# Substitutions in a nanobody directed at Enterococcus arginase

The surface covered by this nanobody was a patch of loops on Enterococcus arginase, with a mixture of charged side chains, aromatic rings and exposed backbone. All structures and binding outcomes described here were computed, and none was measured.

Target sequence: MSENYILDFNGDYEDYPNFTHFNCSQVLGSRLICSDEAQEKLNQLIAHHGISGVHFLDSGDYHYITKLMCDQIHEPFDLVLFDHHTDMKDAVFGEMLTCGDWVRNCIEENSRLHQVIVAGPSQKAFQQVDFHSQKLKAITEEDFMSHKAMAKLAYYQSDLPMYLSVDKDILTKKDAVTNWNQGQLDLSTLQQSLRQVLSHQRLIGADICGMPEECPSLAEQLKAEQINHQSDEKIVQTIQPYLKVS

Starting nanobody: EVQLVESGGGVVQPGGSLRLSCAASGFTLSSYDMYWYRQAAGIERELIAYINDAGTKAYVDSVKGRFTISRDNSENTMYLQMNSLRAEDTGLYYCAREGNRQDDDYSPFDRPGHWGQGTLVTVSS

Predicted structure:
């Protein structure tokens, strides 16, 4: 049963019809780092509402929630991640999950994960990853710019179901306004890539993150909201047909 | 202008205690993620403690249970209470503030944006 919902930590979402809106501003210890208390509350919410559907996760500070979503998958699966960052740093605080290490955590800790396709980081960013895993399949920003990315996506995709995660910081500032440094993809290239993966592998669920920091003026805030709402709407429109067969 | 000034370092015997202070100016300390790092001679700086804007705290294993990070919003000051000090705790202690996520050089927990000058802690018999 698909359920579209928003985990709204910072008040970033207005006028998102057809999404169940959860106010997460009181989930303490959740920004950048997932405290034990935050993890318990988020796990309860995810277990109750499920991972089927499209889920907004607020800014990239909360992208580690995709790992919590993947923990709910009870079958072998692929993770397909579109992101400007690898999120594969070493754990710093023992067992606490962070926005910078959650992909590595998935690779190392989720026994059902067959592979993760990470698309969008630069060649240089992937060269800084200091571990090796056969589960990691890289598609660089340079692969997109040289028109090699679609062939690499098709080569890596498998017959397994997939969980899909989109961090809008993969996009240029024309197509998204986020609180992290952004990549060079335009929205049409992202949509083409999404259709490629969605047409080939069964979709378990999807999430979307990428929202701005507090804006210094109302005018900047309204512009950021307009840009993000347009890109969020187009991303959802691209994903939504693949959630149900009717 | 963002400025961070550490104080409270000194010489202490093993098993002793010290309290470090980090006075902040040019920003409201409680609105930012804040860090303590230390640097022993010949070693890279290492993160030891973290406090976020919501007050959530985290520590690396080597100091967990012995060190406590805190802040006083009315003084715009962050603290590190260090108990049960050991010789390996000797080093230069820095406070740091998170940087701008739009900067290519910024990485939370690895490369914060702003540093103090440091205060020296020597643990010796």
């Amino acid at each position: 049963m698909s359920e579209n919902y928003i985990l709204d930590f910072n008040g970033d979402y207005e006028d998102y019809p057809n999404f169940t809106h959860f106010n997460c501003s009181q989930v303490l210890g959740s920004r950048l780092i997932c405290s034990d208390e935050a993890q318990e509350k988020l796990n309860q919410l995810i277990a109750h509402h499920g991972i089927s559907g499209v889920h907004f996760l607020d800014s990239g500070d909360y992208h580690y929630i995709t790992k919590l979503m993947c923990d709910q998958i009870h079958e072998p699966f692929d993770l397909v991640l579109f992101d400007h960052h690898t999120d594969m740093k070493d754990a710093v605080f023992g067992e606490m999950l962070t926005c910078g290490d959650w992909v590595r955590n998935c690779i190392e800790e989720n026994s059902r994960l067959h592979q993760v396709i990470v698309a969008g980081p630069s060649q240089k960013a992937f060269q800084q990853v200091d571990f090796h895993s056969q589960k990691l399949k890289a598609i660089t920003e340079e692969d997109f710019m040289s028109h090699k990315a679609m062939a690499k996506l098709a080569y890596y995709q498998s017959d397994l179901p997939m969980y899909l995660s989109v961090d809008k910081d993969i996009l240029t500032k024309k197509d998204a306004v986020t609180n992290w440094n952004q990549g060079q993809l335009d929205l049409s290239t992202l949509q083409q890539s999404l259709r490629q993966v969605l047409s080939h592998q069964r979709l378990i669920g999807a999430d979307i993150c990428g929202m701005p920091e507090e804006c210094p003026s109302l005018a900047e805030q309204l512009k950021a909201e307009q840009i993000n709402h347009q890109s969020d709407e187009k991303i959802v429109q691209t994903i939504q047909p693949y959630l149900k067969v009717s | 202008e963002v400025q961070l000034v550490e104080s409270g370092g000194g010489v202490v015997q093993p098993g002793g205690s010290l309290r470090l202070s980090c006075a902040a100016s040019g920003f409201t300390l409680s609105s930012y993620d804040m860090y303590w790092y230390r640097q022993a001679a010949g070693i890279e700086r290492e993160l030891i403690a973290y406090i976020n804007d919501a007050g959530t705290k985290a520590y690396v294993d080597s100091v967990k249970g012995r060190f406590t990070i805190s802040r006083d919003n009315s003084e715009n000051t962050m603290y590190l209470q260090m108990n049960s000090l050991r010789a390996e705790d000797t080093g230069l202690y820095y406070c740091a503030r998170e940087g701008n996520r739009q900067d290519d050089d910024y990485s939370p927990f690895d490369r914060p944006g702003h540093w103090g000058q440091g205060t020296l802690v020597t643990v010796s018999s």

Residues are numbered sequentially along each chain, without an antibody numbering scheme, and belong to the binder unless marked as the target's. Each design was made from the running best and compared with it.

1. D104->P replaced a CDR3 aspartate that only grazed target N181. The variant showed better predicted binding and became the running best. Proline made the same marginal contact, and T56 lost its hydrogen bond to the backbone of target G29. The contacts did not explain the gain, although proline may have stiffened the loop in a useful shape.

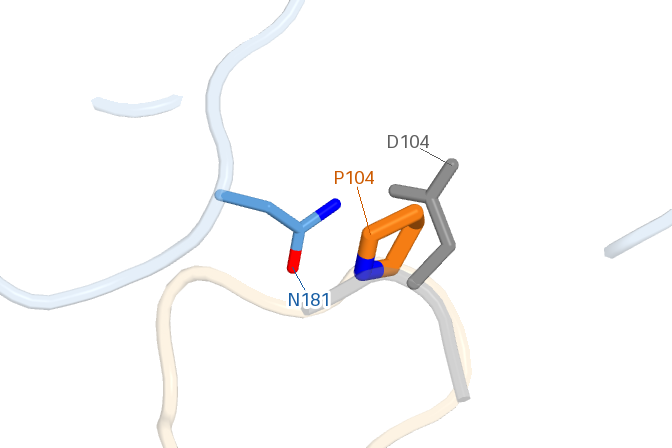
D104->P is shown beside target N181, with the old side chain gray, the new one orange and target residues blue. In every panel, a dashed line is a polar contact in that particular model; the text goes by what most predictions agree on, which may be fewer bonds.

2. S107->Y enlarged a CDR3 serine that brushed target K89. Affinity was estimated to be close to that of the running best, so serine stayed. Tyrosine rested against target K89, but Q102 lost its hydrogen bond to the backbone of target W180, and the two effects may have cancelled.

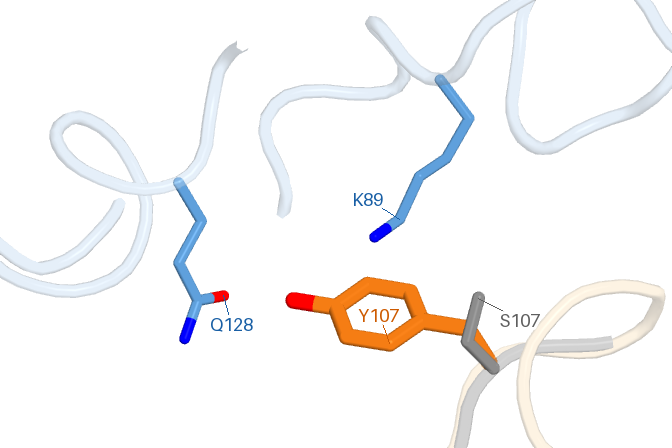
S107->Y is shown with target K89 and Q128.

3. D33->L, N52->E, T56->V and P104->A were made together. D33 had formed a salt bridge with target R31, N52 had skirted target G29 and R31, T56 had lain against target G29, and P104 had grazed target N181. According to the prediction, the binder was no better or worse at holding the target, and the set was dropped. L33 exchanged the salt bridge for contact with target I33, and E52 hydrogen-bonded to the backbone of target G29. Q102 and P108 lost contacts with target W180, possibly offsetting any gains.

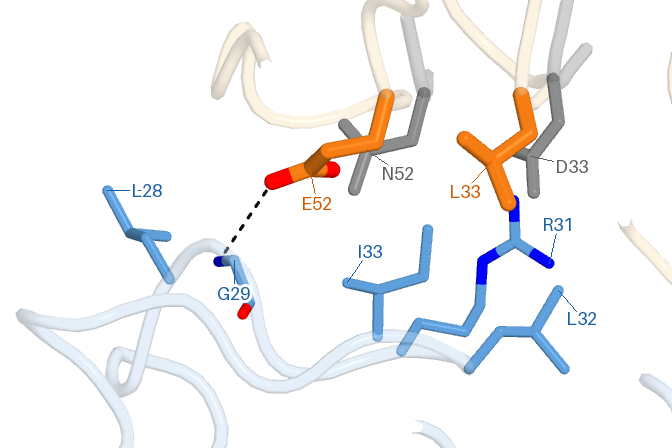
D33->L and N52->E are shown with target G29, R31 and I33.

4. Q102->L replaced a CDR3 glutamine that hydrogen-bonded to the backbone of target T178, N179 and W180. The modelled interface was plausibly less stable, and glutamine stayed. Leucine leaned on target W180, but its side chain cannot form hydrogen bonds, which probably made it a poor partner for exposed backbone.

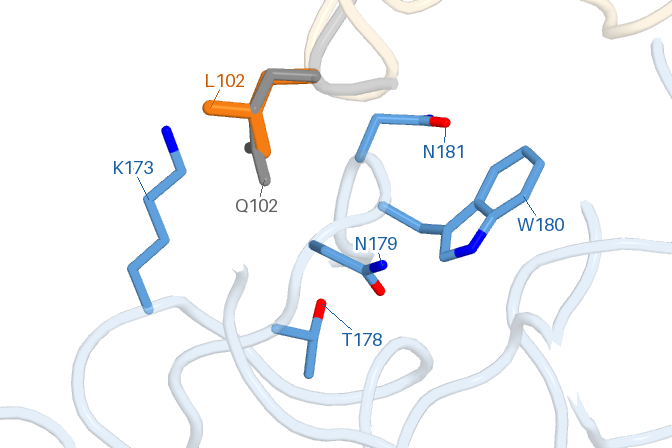
Q102->L is shown with target T178, N179 and W180.

5. N52->D put a negative charge on a CDR2 residue at the fringe of target G29 and R31. The variant showed better computed binding and became the running best. Aspartate touched target R31 only lightly and formed no salt bridge, so longer-range attraction to the arginine was a possible explanation.

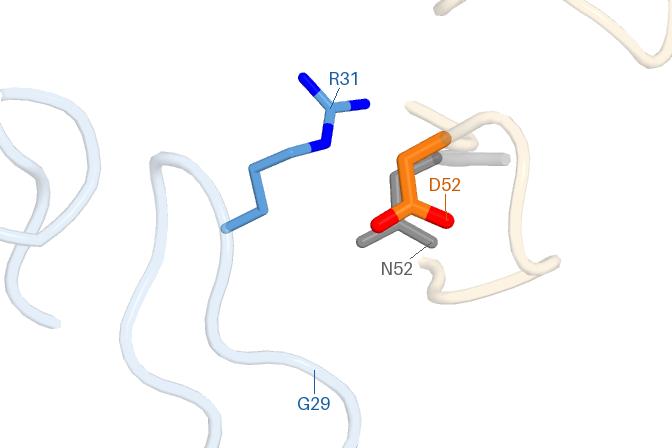
N52->D is shown with target G29 and R31.

6. A54->V enlarged a CDR2 residue with no lasting target contact. The variant's estimated affinity was close to that of the running best, which was retained. R101 gained contact with target L32, but valine itself found no steady partner, consistent with its lack of effect.

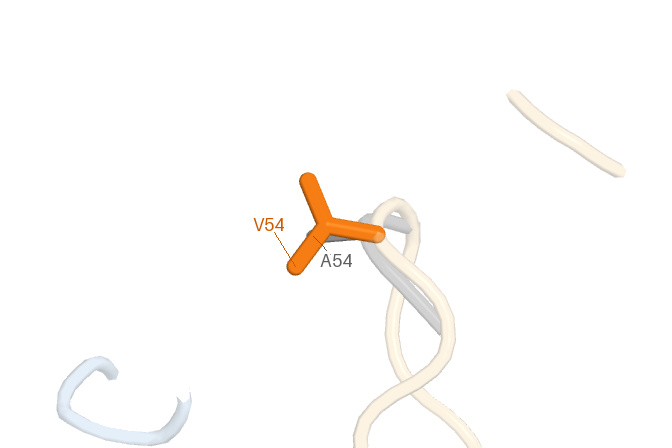
A54->V is shown with no target residue near enough to draw.

7. D103->Q neutralized a CDR3 aspartate that just reached target N181. The prediction made the binder worse at holding the target, and aspartate stayed. Glutamine was equally peripheral, while T56 regained its bond to target G29 and R101 met target L32. These contacts did not account for the decline.

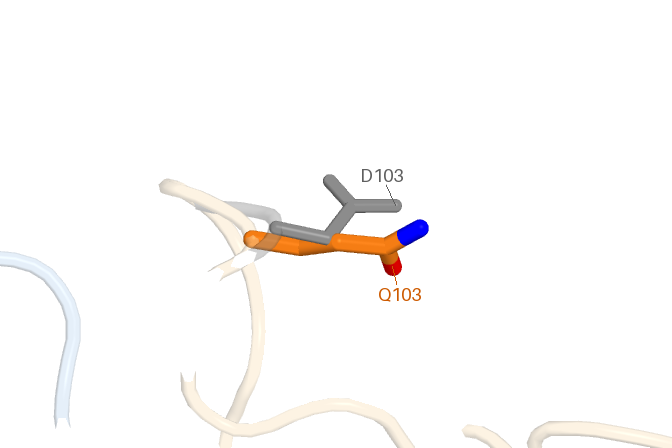
D103->Q is shown without target residues, none being close enough.

8. Q102->N shortened the side chain that, in the running best, hydrogen-bonded to the backbone of target W180. The predicted interface was far less stable, and the substitution was rejected. Asparagine merely brushed target N181, and R101 lost its backbone-to-backbone bond with that residue. New contacts from P104 to target N181 and P108 to target L32 did not compensate. The amide apparently needed glutamine's extra methylene to reach its partners.

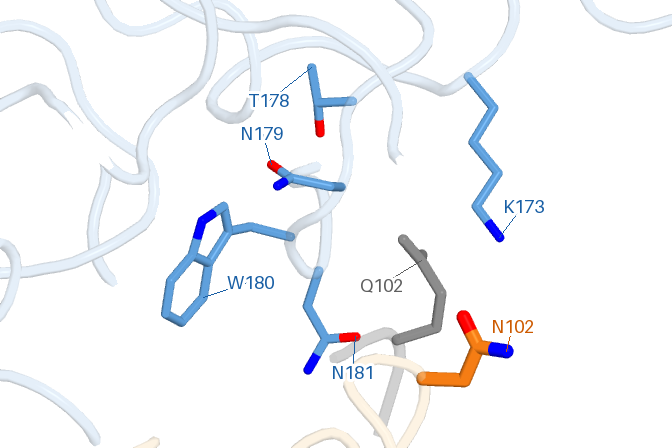
Q102->N is shown with target T178 through N181.

9. D110->G removed the CDR3 side chain that formed a salt bridge with target K89. The variant showed poorer predicted binding and was set aside. Glycine made no steady contact, although R101 and Q102 gained some. The lost ion pair was the likely cause, perhaps together with added loop flexibility.

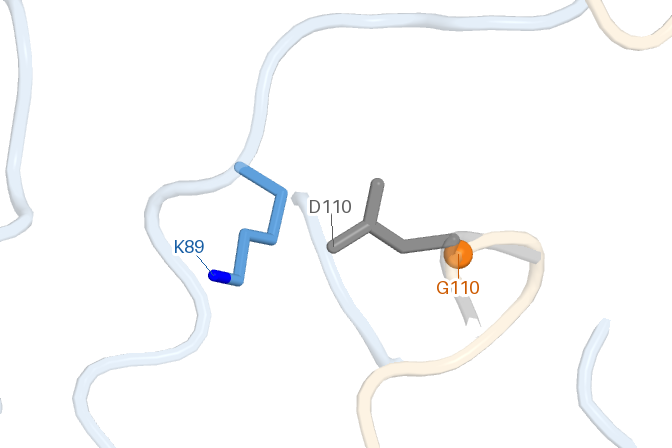
D110->G is shown with target K89.

10. Y50->L, D52->S, Y106->H and D110->T were combined. Y50 had rested on target I33 and F93, D52 had grazed target R31, Y106 had lain against target W180, and D110 had paired with target K89. Affinity was estimated to be about that of the running best, and none was kept. In a shifted pose, L50 retained both partners, S52 had none, and T110 hardly reached target K89. H106 kept target W180, met target H85 and hydrogen-bonded to target D87. These additions, with a salt bridge from E98 to target R31, may have balanced the lost ion pair.

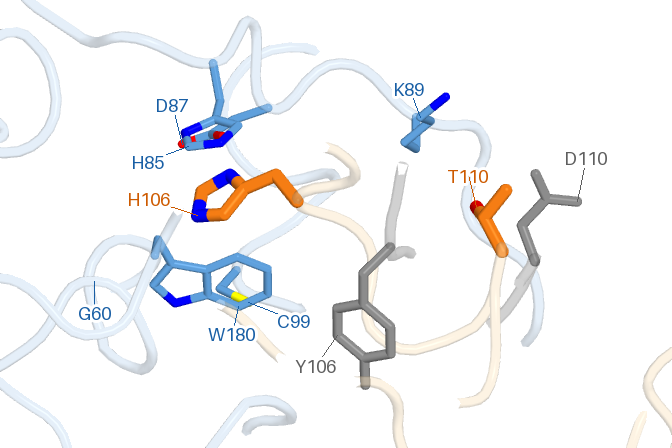
Y106->H and D110->T are shown with target H85, D87, K89 and W180, with the old binder laid onto the new pose.

11. L29->F, D33->S, A54->V and R101->P were introduced together. L29 and A54 had lacked steady contacts, while D33 had paired with target R31. R101 had formed a salt bridge with target D61, lain against target N179 and W180, and bonded backbone to backbone with target N181, with its charge near the like charge of target R31. According to the prediction, the binder held the target better, and all four substitutions entered the running best. P101 lost the salt bridge but kept the packing and backbone bond, and bonded further to target N181. S33 hydrogen-bonded to target R31, which gained E98 as a salt-bridge partner and lost D53. V54 brushed target L28, and F29 made no steady contact. Relief of charge repulsion and a stiffer loop were plausible reasons, but no single substitution could be credited.

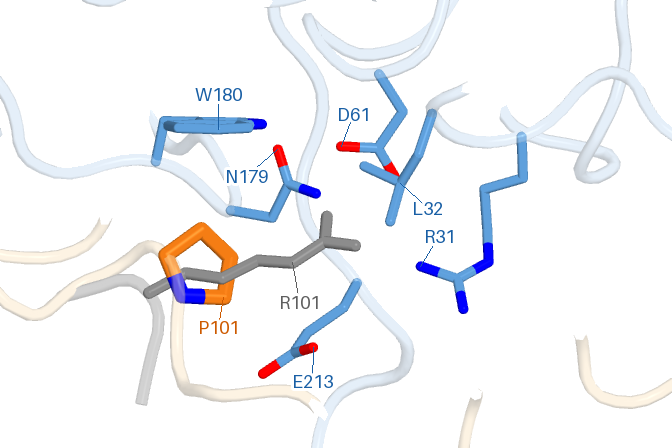
R101->P is shown with target R31, D61, N179 and W180.

12. Y50->W enlarged the CDR2 ring lying against target I33 and F93. The computed interface was plausibly less stable, so tyrosine stayed. Tryptophan kept both partners, while L47 reached target V92 and F109 reached target L32. The contacts left the decline unexplained, though the larger ring may have fitted less comfortably.

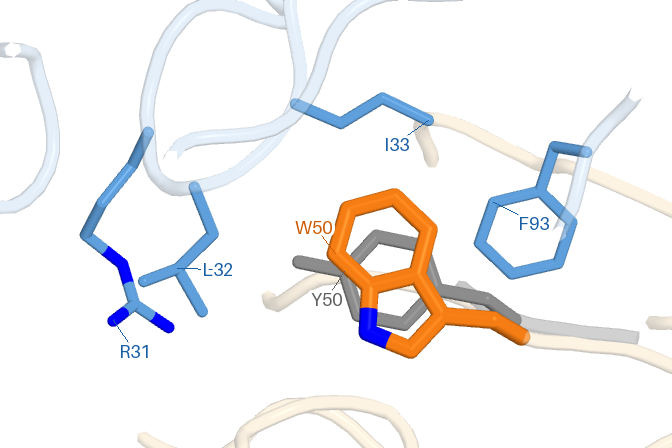
Y50->W is shown with target I33 and F93.

13. S33->N, P101->E, D103->E and S107->M came as a group. S33 had hydrogen-bonded to target R31, P101 had engaged target N179 through N181, and D103 and S107 had grazed target N181 and K89, respectively. The variant showed much poorer predicted binding and was discarded. N33 lost the hydrogen bond, E103 remained peripheral, and M107 lay against target K89. E101 paired with target R31 but sat near acidic target D61 and E213. Repulsion there may have contributed, although its effect was not isolated.

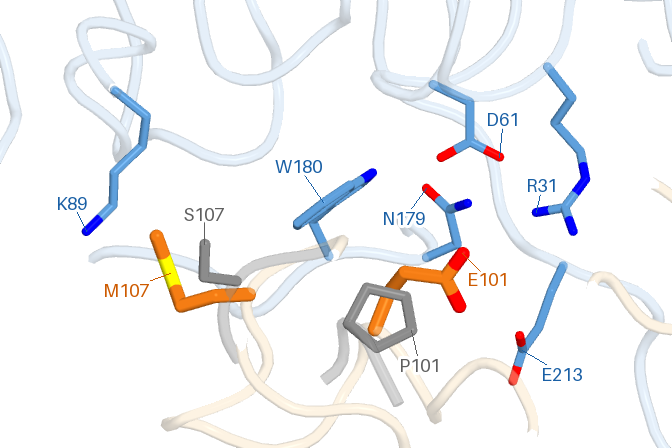
P101->E and S107->M are shown with target R31, D61, K89 and E213.

14. E98->D, P101->W, Q102->K and P104->Y all altered CDR3. E98 had paired with target R31, P101 and Q102 had together held target T178 through N181, and P104 had brushed target N181. Affinity was estimated to be far lower than that of the running best, which stood. The variant could not be placed reliably on the target, so its contacts were unknown. Shortening the acid while adding bulk may have spoiled the loop's fit.

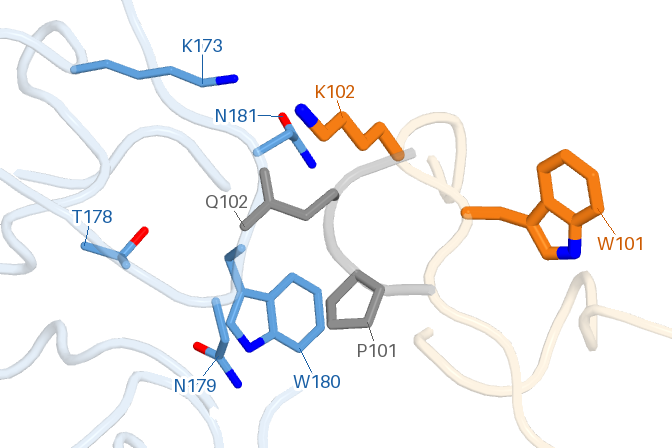
P101->W and Q102->K are shown with target T178 through N181, with the variant laid onto the earlier design's pose.

15. S33->Y enlarged the CDR1 serine that hydrogen-bonded to target R31. The binder was predicted to be worse at holding the target, and serine stayed. Tyrosine bonded to both the side chain and backbone of target R31 and pressed against target R31 and L32, but T56 lost its bond to target G29. The ring may have won its contacts by disturbing the neighboring fit.

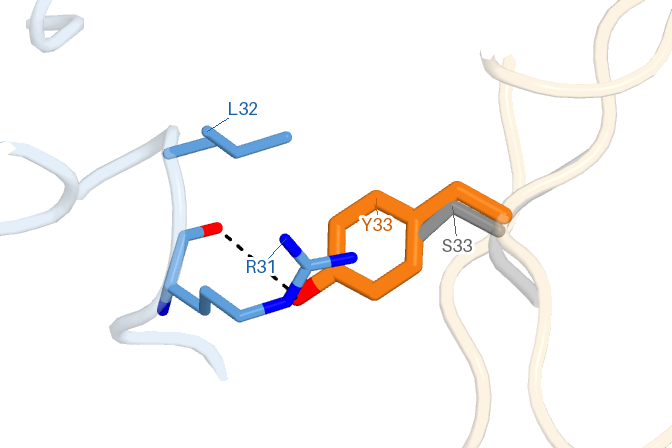
S33->Y is shown with target R31 and L32.

16. P108->I replaced a CDR3 proline resting against target W180. The modelled interface was plausibly less stable, and proline was retained. Isoleucine contacted target L32 instead, suggesting that the tryptophan contact, proline's restraint on the loop, or both had mattered.

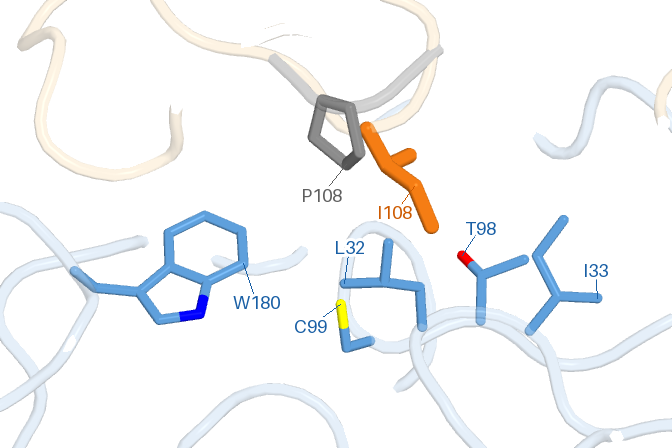
P108->I is shown with target L32 and W180.

17. D103->I put a hydrophobic side chain where aspartate grazed target N181. Predicted binding was essentially unchanged, and the running best stood. Isoleucine remained peripheral, while D105 gained a salt bridge with target K124. Since isoleucine also removed the charge, charge loss alone seemed unlikely to explain the earlier result with glutamine.

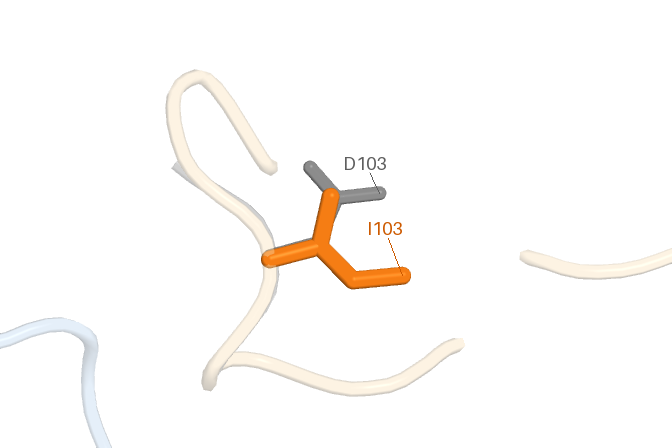
D103->I is shown with no target residue within drawing distance.

The best design overall was design 11, which carried L29->F, D33->S, N52->D, A54->V, R101->P and D104->P. It was predicted to bind far better than the starting nanobody, and its interface was modelled with confidence.

Final sequence: EVQLVESGGGVVQPGGSLRLSCAASGFTFSSYSMYWYRQAAGIERELIAYIDDVGTKAYVDSVKGRFTISRDNSENTMYLQMNSLRAEDTGLYYCAREGNPQDPDYSPFDRPGHWGQGTLVTVSS

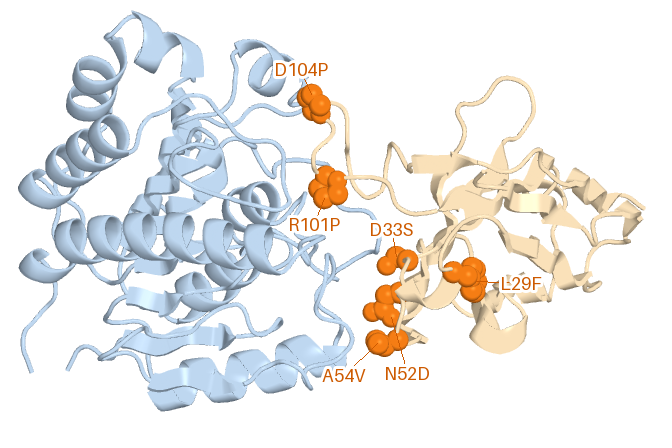
The final complex is shown with the target pale blue, the binder pale orange and the side chains that differ from the start as orange spheres.

The predictions favored a CDR3 fitted closely to target T178 through N181. Glutamine at 102 had the length and polarity to bond to that backbone, while P101, Y106 and P108 lay against target W180. Proline was favored at 104 and, as part of a group, at 101, where an uncharged residue may suit the target's mixture of nearby charges. The target's basic residues called for acidic or small polar partners: E98 and S33 for target R31, with D52 nearby, and D110 for target K89. L47, Y50, A58 and F109 supplied nonpolar surface around target F93, and T56 bonded to the backbone of target G29.

The predictions disfavored shortening Q102 or making it nonpolar, replacing P108 with isoleucine or D103 with glutamine, and removing the D110 salt bridge without compensation. They also disfavored tyrosine at 33 and tryptophan at 50, where larger side chains brought added contacts but weaker predicted binding.